# A nanobody against a nucleotide kinase, substitution by substitution

The surface covered by the starting nanobody was mostly one face of a helix in the target, a nucleotide kinase. Small and hydrophobic side chains lay there beside an arginine and a serine, and a segment nearer the N-terminus bordered the patch. All structures and binding effects described here were computed, and none was measured.

Target sequence: MNALDTQVGGSHYKNMRFQPIELISLLGLDFFQGNVVKYVSRHHEKGGREDLDKARHYCQLAMSYGYGRERLPTKAQTARIAVFVSMNSLPAYTAKRFSRLISEGLMCRNWDLAMEIIDEITQGYDAQACSTDN

Starting nanobody: QVQLQESGGGLVQPGGSLRLSCAASGSLSDIVAIGWYRQDPGKGRELVALIFTDDAKLYAGSVKGRFTISRDNAKNTVYLEMSSLKPEDTAVYYCNAIRYDPDYDVYHFWGQGTQVTVSS

Computed backbone of the complex, before any changes:
């Protein structure tokens, strides 16, 4: 039988992921929110801690320069965030925090919460690297 | 359980057109998006297009302006209209349905694939 027992969207197939720019567009995120999404979504594959530092910095800039109204994600937007997380195979620890980051932090313009969540992801590097292979 | 039946693949000349269909059946109430991926011979699998239940659409850059995704809710069918086909569009095209449940997270369902071949 040709069982579809192999994970067809797994780690072996990678330039086909839901790109951050597409999520940014579909959610209507601004420049600061978008850059946070970009850096937090890619850190595990590219810049590591440095990307998280950049994401945190964009939160700080948004506190100074960002204008706009807080908003709660719609049900459809919540589903889009979940789809993005799933299609990009984010580690479970990061995936849970990423959804909260966008929904409760960025879209609500709660920049203190956003930075707290980014800091939690950053700390996970040290704990996760010592005990498990991410 | 969600089952996906693809149809419409085949051989076509460069510049030609094809329409792929994906008929979805089973437990569809929590499906939030249906779309298409493709896998080139010797290359990785890539997203082609995705349509959400609120009609938001997502296209890979390589197909924007040439491919159109649409759906017929009465038939639970998603279509990919492919035009201006190029040899590099040759691939197996897989239908993908995405279920979202706040309690159980995201599930992906896949069809068996349909071959599209654009003669060089």
């Amino acid at each position: 039988m040709n069982a579809l027992d192999t994970q067809v969207g797994g780690s072996h197939y990678k330039n086909m992921r839901f790109q951050p720019i597409e999520l940014i567009s579909l959610l209507g995120l601004d420049f600061f929110q978008g850059n946070v999404v970009k850096y937090v979504s890619r850190h595990h594959e590219k810049g590591g801690r440095e990307d998280l530092d950049k994401a945190r910095h964009y939160c700080q800039l948004a506190m100074s320069y960002g204008y706009g109204r807080e908003r709660l994600p719609t049900k459809a937007q919540t589903a889009r965030i979940a789809v993005f997380v799933s299609m990009n195979s984010l580690p479970a620890y990061t995936a849970k925090r990423f959804s909260r980051l966008i929904s409760e932090g960025l879209m609500c313009r709660n920049w203190d919460l956003a930075m707290e969540i980014i800091d939690e992801i950053t700390q996970g590097y040290d704990a996760q690297a010592c005990s498990t292979d991410n | 359980q969600v089952q996906l039946q693809e149809s419409g693949g085949g051989l076509v000349q460069p510049g030609g057109s094809l329409r792929l269909s994906c008929a979805a059946s089973g437990s569809l109430s929590d499906i939030v998006a249906i779309g298409w991926y493709r896998q080139d011979p010797g290359k990785g699998r890539e997203l082609v297009a995705l349509i959400f239940t609120d009609d938001a659409k997502l296209y890979a850059g390589s197909v924007k302006g040439r491919f159109t995704i649409s759906r017929d809710n009465a038939k639970n069918t998603v279509y990919l209209e492919m035009s201006s086909l190029k040899p590099e569009d040759t691939a197996v095209y897989y239908c993908n349905a995405i279920r979202y449940d706040p309690d159980y997270d995201v599930y992906h369902f896949w069809g068996q694939g349909t071959q599209v071949t654009v003669s060089s």

Numbering is sequential along each chain, without an antibody scheme. Every step altered the nanobody and was compared with the template, the best design up to that point.

## Step 1: D30Y/D105S

D30Y in CDR1 and D105S in CDR3 together improved predicted binding. Neither position touched the target consistently, before or after, so the contacts did not explain the gain. The pair removed two negative charges, but the contribution of each could not be separated. Both entered the template.

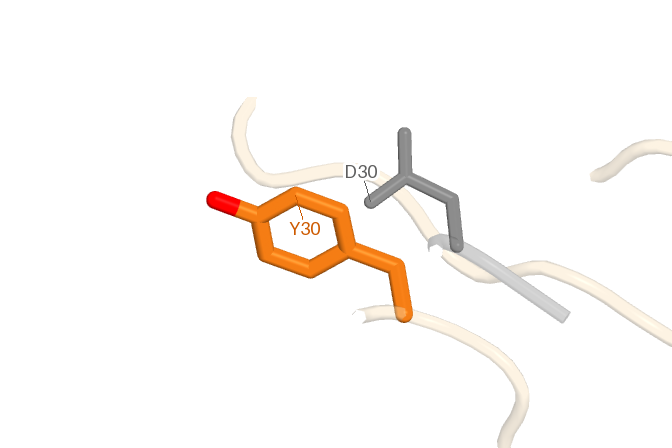
D30Y, with no target residue near enough to draw; close-ups show old side chains in gray, new ones in orange and target residues in blue. Here and below, any dashes link polar atoms that lie close in one sampled model; the description keeps to bonds found in a majority of the models.

## Step 2: L50I

With L50I in CDR2, computed binding went down. Leucine and isoleucine both rested against the target's M87. Isoleucine branches closer to the backbone and may have fitted less comfortably, although the contacts showed no difference. Leucine stayed.

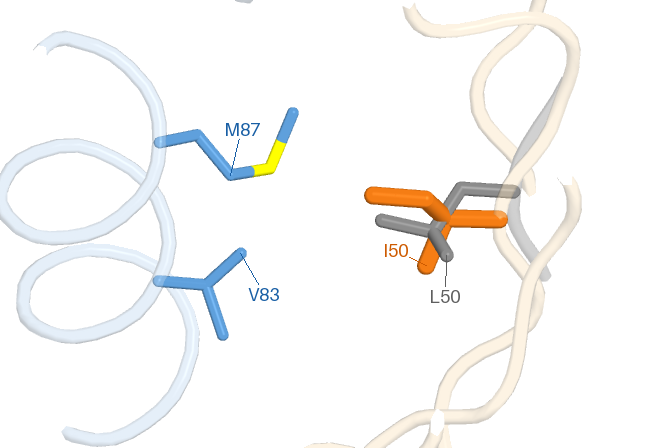
L50I with target residues V83 and M87.

## Step 3: Y100F/V106P

The CDR3 pair Y100F/V106P was expected to reduce affinity. Phenylalanine kept tyrosine's contacts with the target's T78, A79 and A82, proline kept valine's with A82 and S86, and the nanobody's D54 additionally reached A76. Either the missing hydroxyl or proline's constraint on the loop could have been responsible. Neither was kept.

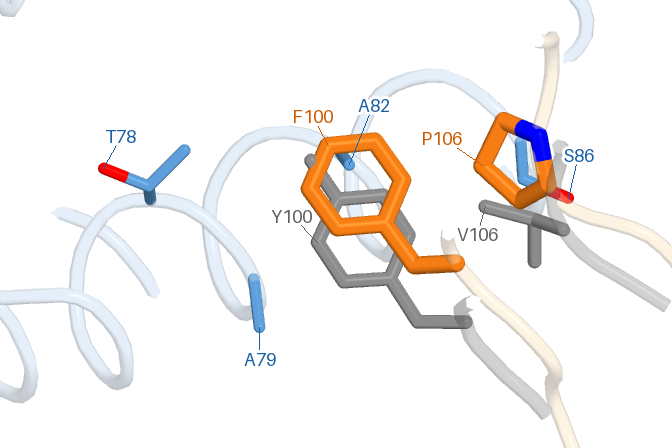
Y100F/V106P with target residues T78, A79, A82 and S86.

## Step 4: L58R

Predicted binding was essentially unchanged by L58R in CDR2. Leucine had lain against the target's F18 and E22, whereas arginine formed a salt bridge with E22. The nanobody moved a little, gaining some helix contacts and losing others, including that of its I98 with the target's V83. These exchanges may have cancelled out, and the template kept leucine.

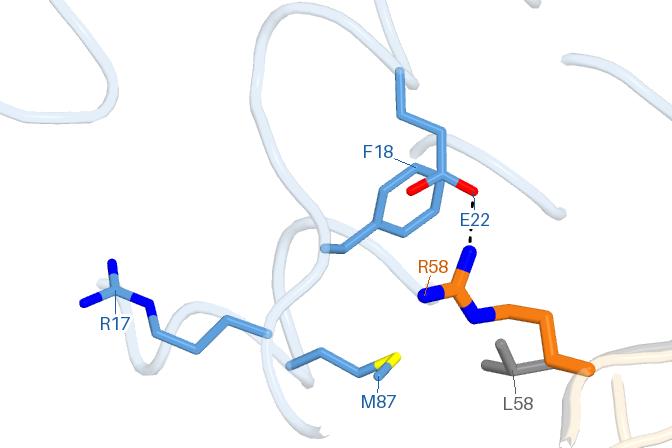
L58R with target residues R17, F18, E22 and M87, the old binder laid onto the new pose.

## Step 5: F52D/H108Y

Combining F52D in CDR2 with H108Y in CDR3 made predicted binding far weaker. In the template, F52 covered the target's R80 and V83, and H108 hydrogen-bonded to S86. The variant could not be placed reliably, so its contacts were unknown. A carboxylate would be a poor cover for valine, but the bulkier tyrosine could also have interfered. The pair was discarded.

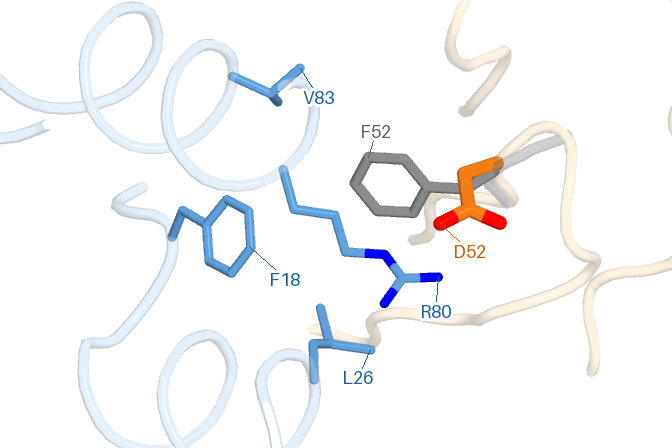
F52D with target residues F18, L26, R80 and V83, the variant laid onto the earlier design's pose.

## Step 6: L50Y/D54N

Predicted affinity decreased sharply with L50Y/D54N, both in CDR2. The nanobody adopted a different pose, in which Y50 only grazed the target's V83 in place of leucine's contact with M87. N54 lay against A76, without the charge that had paired aspartate with the target's R80. Crowding at 50 and the lost salt bridge were both plausible causes, and the template stood.

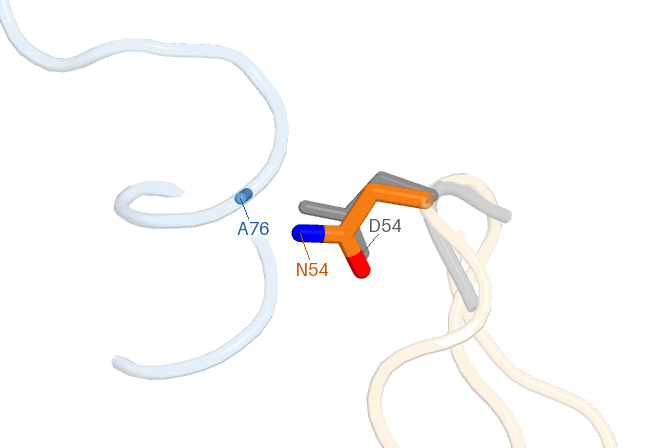
D54N with target residue A76, the old binder laid onto the new pose.

## Step 7: F52H

F52H in CDR2 weakened predicted binding. Histidine still met the target's R80 and V83, but the nanobody bound in another orientation. A smaller, more polar ring probably made a poorer partner for valine and the aliphatic stretch of arginine. It was not carried forward.

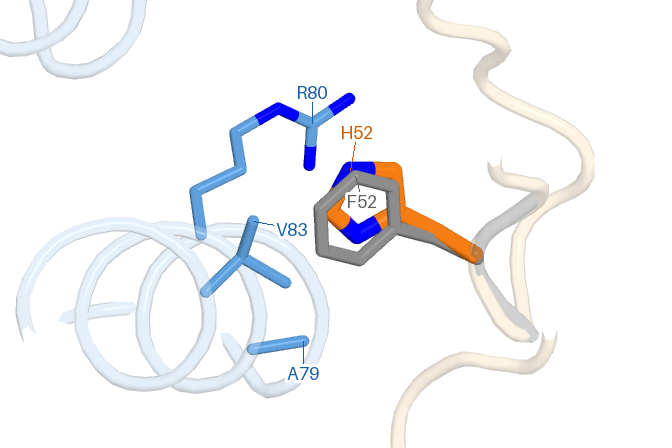
F52H with target residues A79, R80 and V83, the old binder laid onto the new pose.

## Step 8: L50V/Y100R

Computed binding fell with L50V in CDR2 and Y100R in CDR3. The shorter valine only brushed the target's V83 and M87, while arginine kept T78 and A82 but lost A79. A small repositioning brought new contacts, including a salt bridge from the nanobody's D103 to the target's K96. These apparently did not offset the looser fit, and both substitutions were dropped.

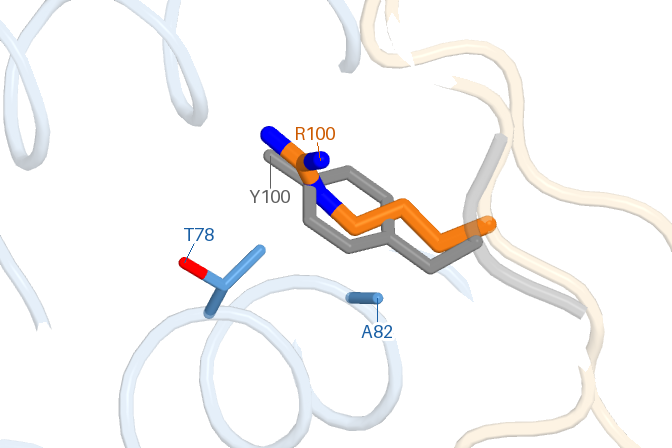
Y100R with target residues T78 and A82, the old binder laid onto the new pose.

## Step 9: F52Y

Predicted affinity increased with F52Y in CDR2. Tyrosine retained the target's R80 and V83 and added A79. As the nanobody resettled, its L50 reached V83, its L58 moved from F18 to M87, and its K64 paired with the target's D5, while I98 left V83 and Y100 left A79. Set beside histidine, this suggested that the site suited a large aromatic ring, with room for a hydroxyl. Y52 joined the template.

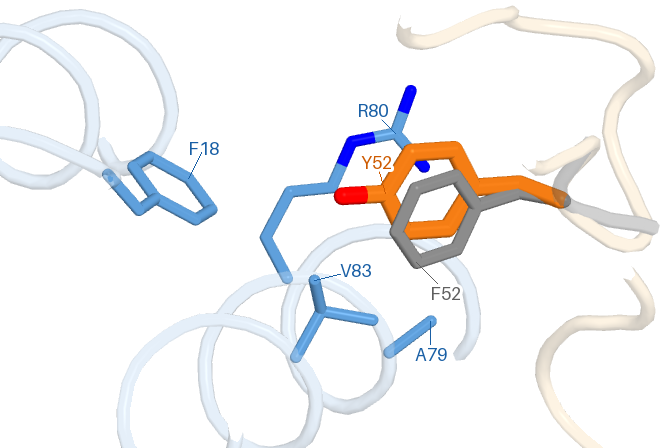
F52Y with target residues F18, A79, R80 and V83, the old binder laid onto the new pose.

## Step 10: D54I/Y59W

The CDR2 pair D54I/Y59W reduced predicted binding. Isoleucine exchanged the salt bridge with the target's R80 for contact with A76. Tryptophan, where tyrosine had no lasting partner, reached the target's M1 and D5 and made backbone hydrogen bonds with T6 and V8. The nanobody's K64 lost D5, and its V106 lost A82. As in step 6, losing D54 accompanied a decline, though again alongside another substitution. Neither was retained.

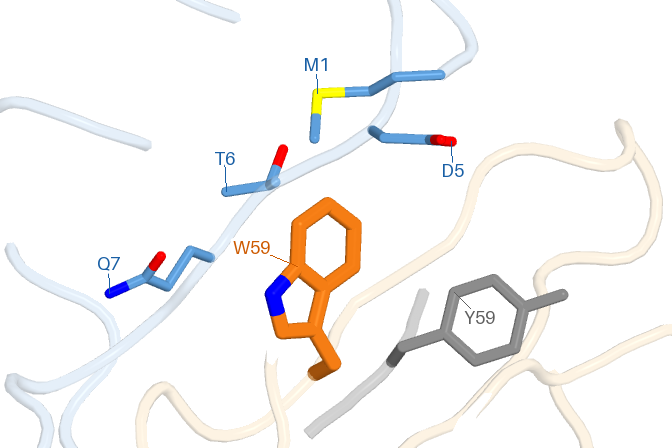
Y59W with target residues M1, D5, T6 and Q7.

## Step 11: Y100S/Y104L

Y100S/Y104L in CDR3 was expected to reduce affinity greatly. The nanobody's Y100 had covered the target's T78, A82 and S99, whereas serine scarcely reached T78 and A82. Its Y104 had stretched along the target's S99, R100, S103 and E104, hydrogen-bonding to the last, and leucine met only R100 and E104. The pose also drifted. Removing both rings probably left too little surface against the helices, and the tyrosines stayed.

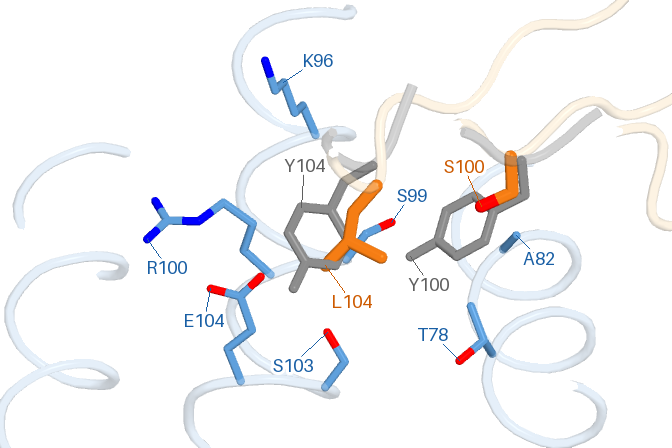
Y100S/Y104L with target residues T78, A82, K96, S99, R100, S103 and E104.

## Step 12: Y104T

On its own, Y104T in CDR3 sent computed binding steeply down. Threonine held none of tyrosine's contacts along the target's S99 to E104 stretch, and the nanobody took up a different pose. This isolated position 104 as important, probably because a broad side chain was needed to span that helical surface. The template was left alone.

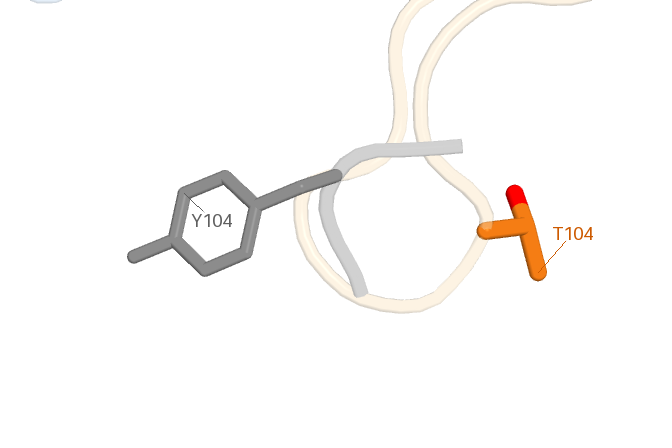
Y104T, the old binder laid onto the new pose, with no target residue near enough to draw.

## Step 13: A56G

A56G in CDR2 left predicted affinity about where it was. Alanine and glycine both made only glancing contact with the target's R80, so the methyl group seemed to contribute little. The salt bridge from the nanobody's K64 to the target's D5 disappeared without evident cost. Alanine remained.

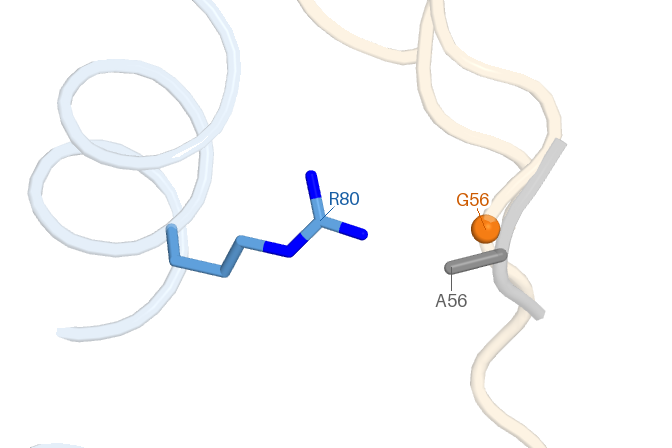
A56G with target residue R80.

## Step 14: H108D

Predicted binding was stronger with H108D in CDR3. Aspartate kept histidine's hydrogen bond to the target's S86 and added a salt bridge with K14 and a backbone hydrogen bond with T6. In the adjusted pose, the nanobody's Y37 met K14 and its I98 met A82 and V83, while K64 let go of D5. A compact polar side chain may have let CDR3 settle between the helix and the N-terminal loop. D108 entered the template.

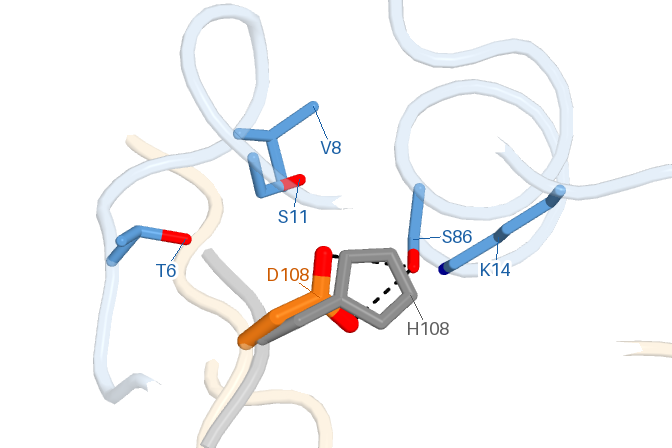
H108D with target residues T6, V8, S11, K14 and S86, the old binder laid onto the new pose.

## Step 15: L50A/Y104H

L50A in CDR2 with Y104H in CDR3 lowered predicted affinity. Alanine lost leucine's contact with the target's V83. Histidine kept the target's S99, R100 and E104, including the hydrogen bond, but no longer reached S103. Both side chains covered less surface, so either could have contributed. The pair was set aside.

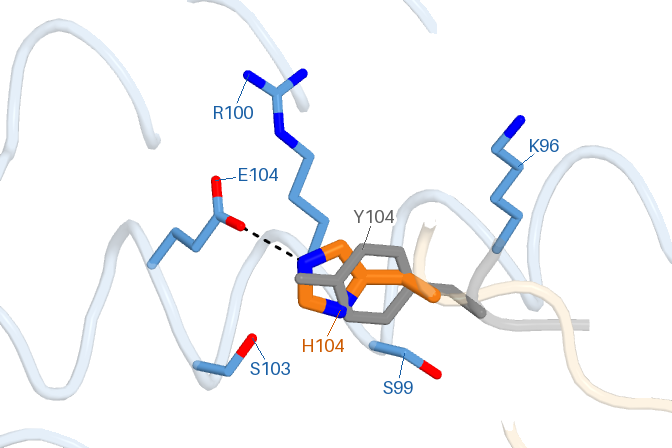
Y104H with target residues K96, S99, R100, S103 and E104.

## Step 16: D108N

Computed binding held roughly level with D108N in CDR3. Asparagine preserved the hydrogen bond to the target's S86 but lost the K14 salt bridge and the T6 backbone bond, and the nanobody's Y37 left K14. The gain in step 14 therefore probably owed more to the size and shape these two residues share than to charge. Aspartate was kept.

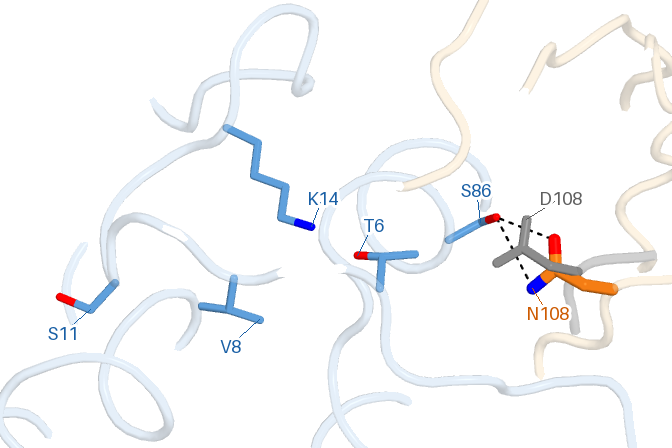
D108N with target residues T6, V8, S11, K14 and S86.

## Step 17: Y104F

Y104F in CDR3 made no appreciable difference to predicted binding. Phenylalanine covered the target's S99, R100, S103 and E104 without the hydrogen bond to E104. The nanobody moved slightly, and its Y37 lost the target's K14. Taken with threonine, this pointed to the ring as the useful part and the hydroxyl as dispensable. The template retained tyrosine.

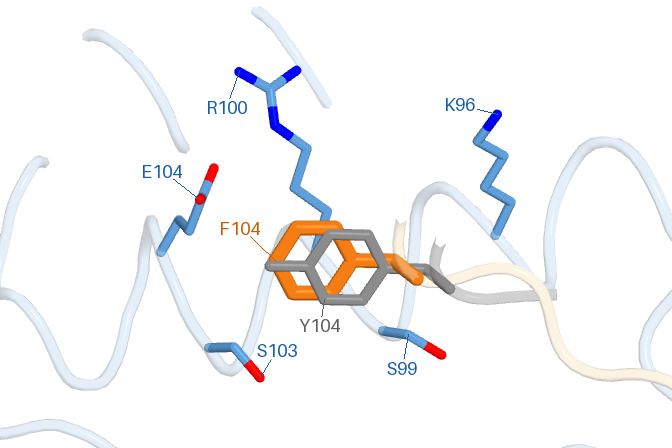
Y104F with target residues K96, S99, R100, S103 and E104.

## The resulting design

The best design was the template from step 14, carrying D30Y/F52Y/D105S/H108D. Its predicted binding was much stronger than the starting nanobody's, and its interface was modelled with confidence.

Final nanobody: QVQLQESGGGLVQPGGSLRLSCAASGSLSYIVAIGWYRQDPGKGRELVALIYTDDAKLYAGSVKGRFTISRDNAKNTVYLEMSSLKPEDTAVYYCNAIRYDPDYSVYDFWGQGTQVTVSS

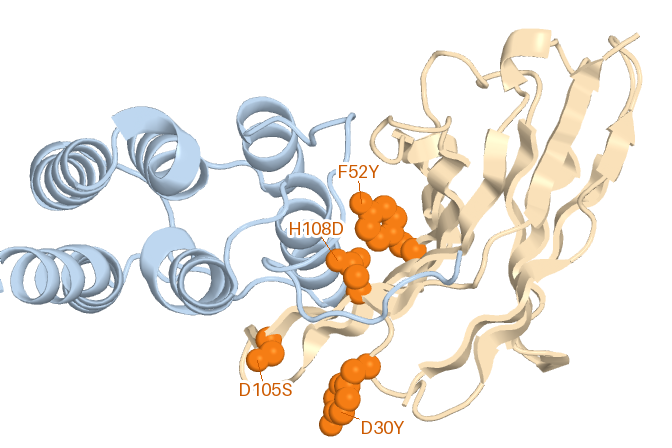
The whole final complex, with the target in pale blue, the binder in pale orange and side chains that differ from the start as orange spheres.

## What the target wanted from a binder

The predictions favored aromatic cover over the target's helices. Tyrosine did best at nanobody position 52, against the target's A79, R80 and V83, and either tyrosine or phenylalanine served at 104, along S99 to E104. Leucine at 50, beside the target's V83 and M87, outperformed every variant that replaced it. The nanobody's D54, paired with the target's R80, and its Y100, over T78 and A82, also looked worth keeping, although both were changed only in pairs.

At nanobody position 108, the predictions favored a compact hydrogen-bonding partner for the target's S86, either aspartate or asparagine. Nearby CDR3 residues and the framework residues G44, R45 and W110 lay along the target's N-terminal loop in the final model, but their individual contributions were untested.

The clearest things to avoid were histidine at 52, isoleucine at 50 and a small side chain such as threonine at 104. An extra salt bridge or hydrogen bond did not reliably raise predicted affinity, so the safer course was to preserve the close fit against the helices.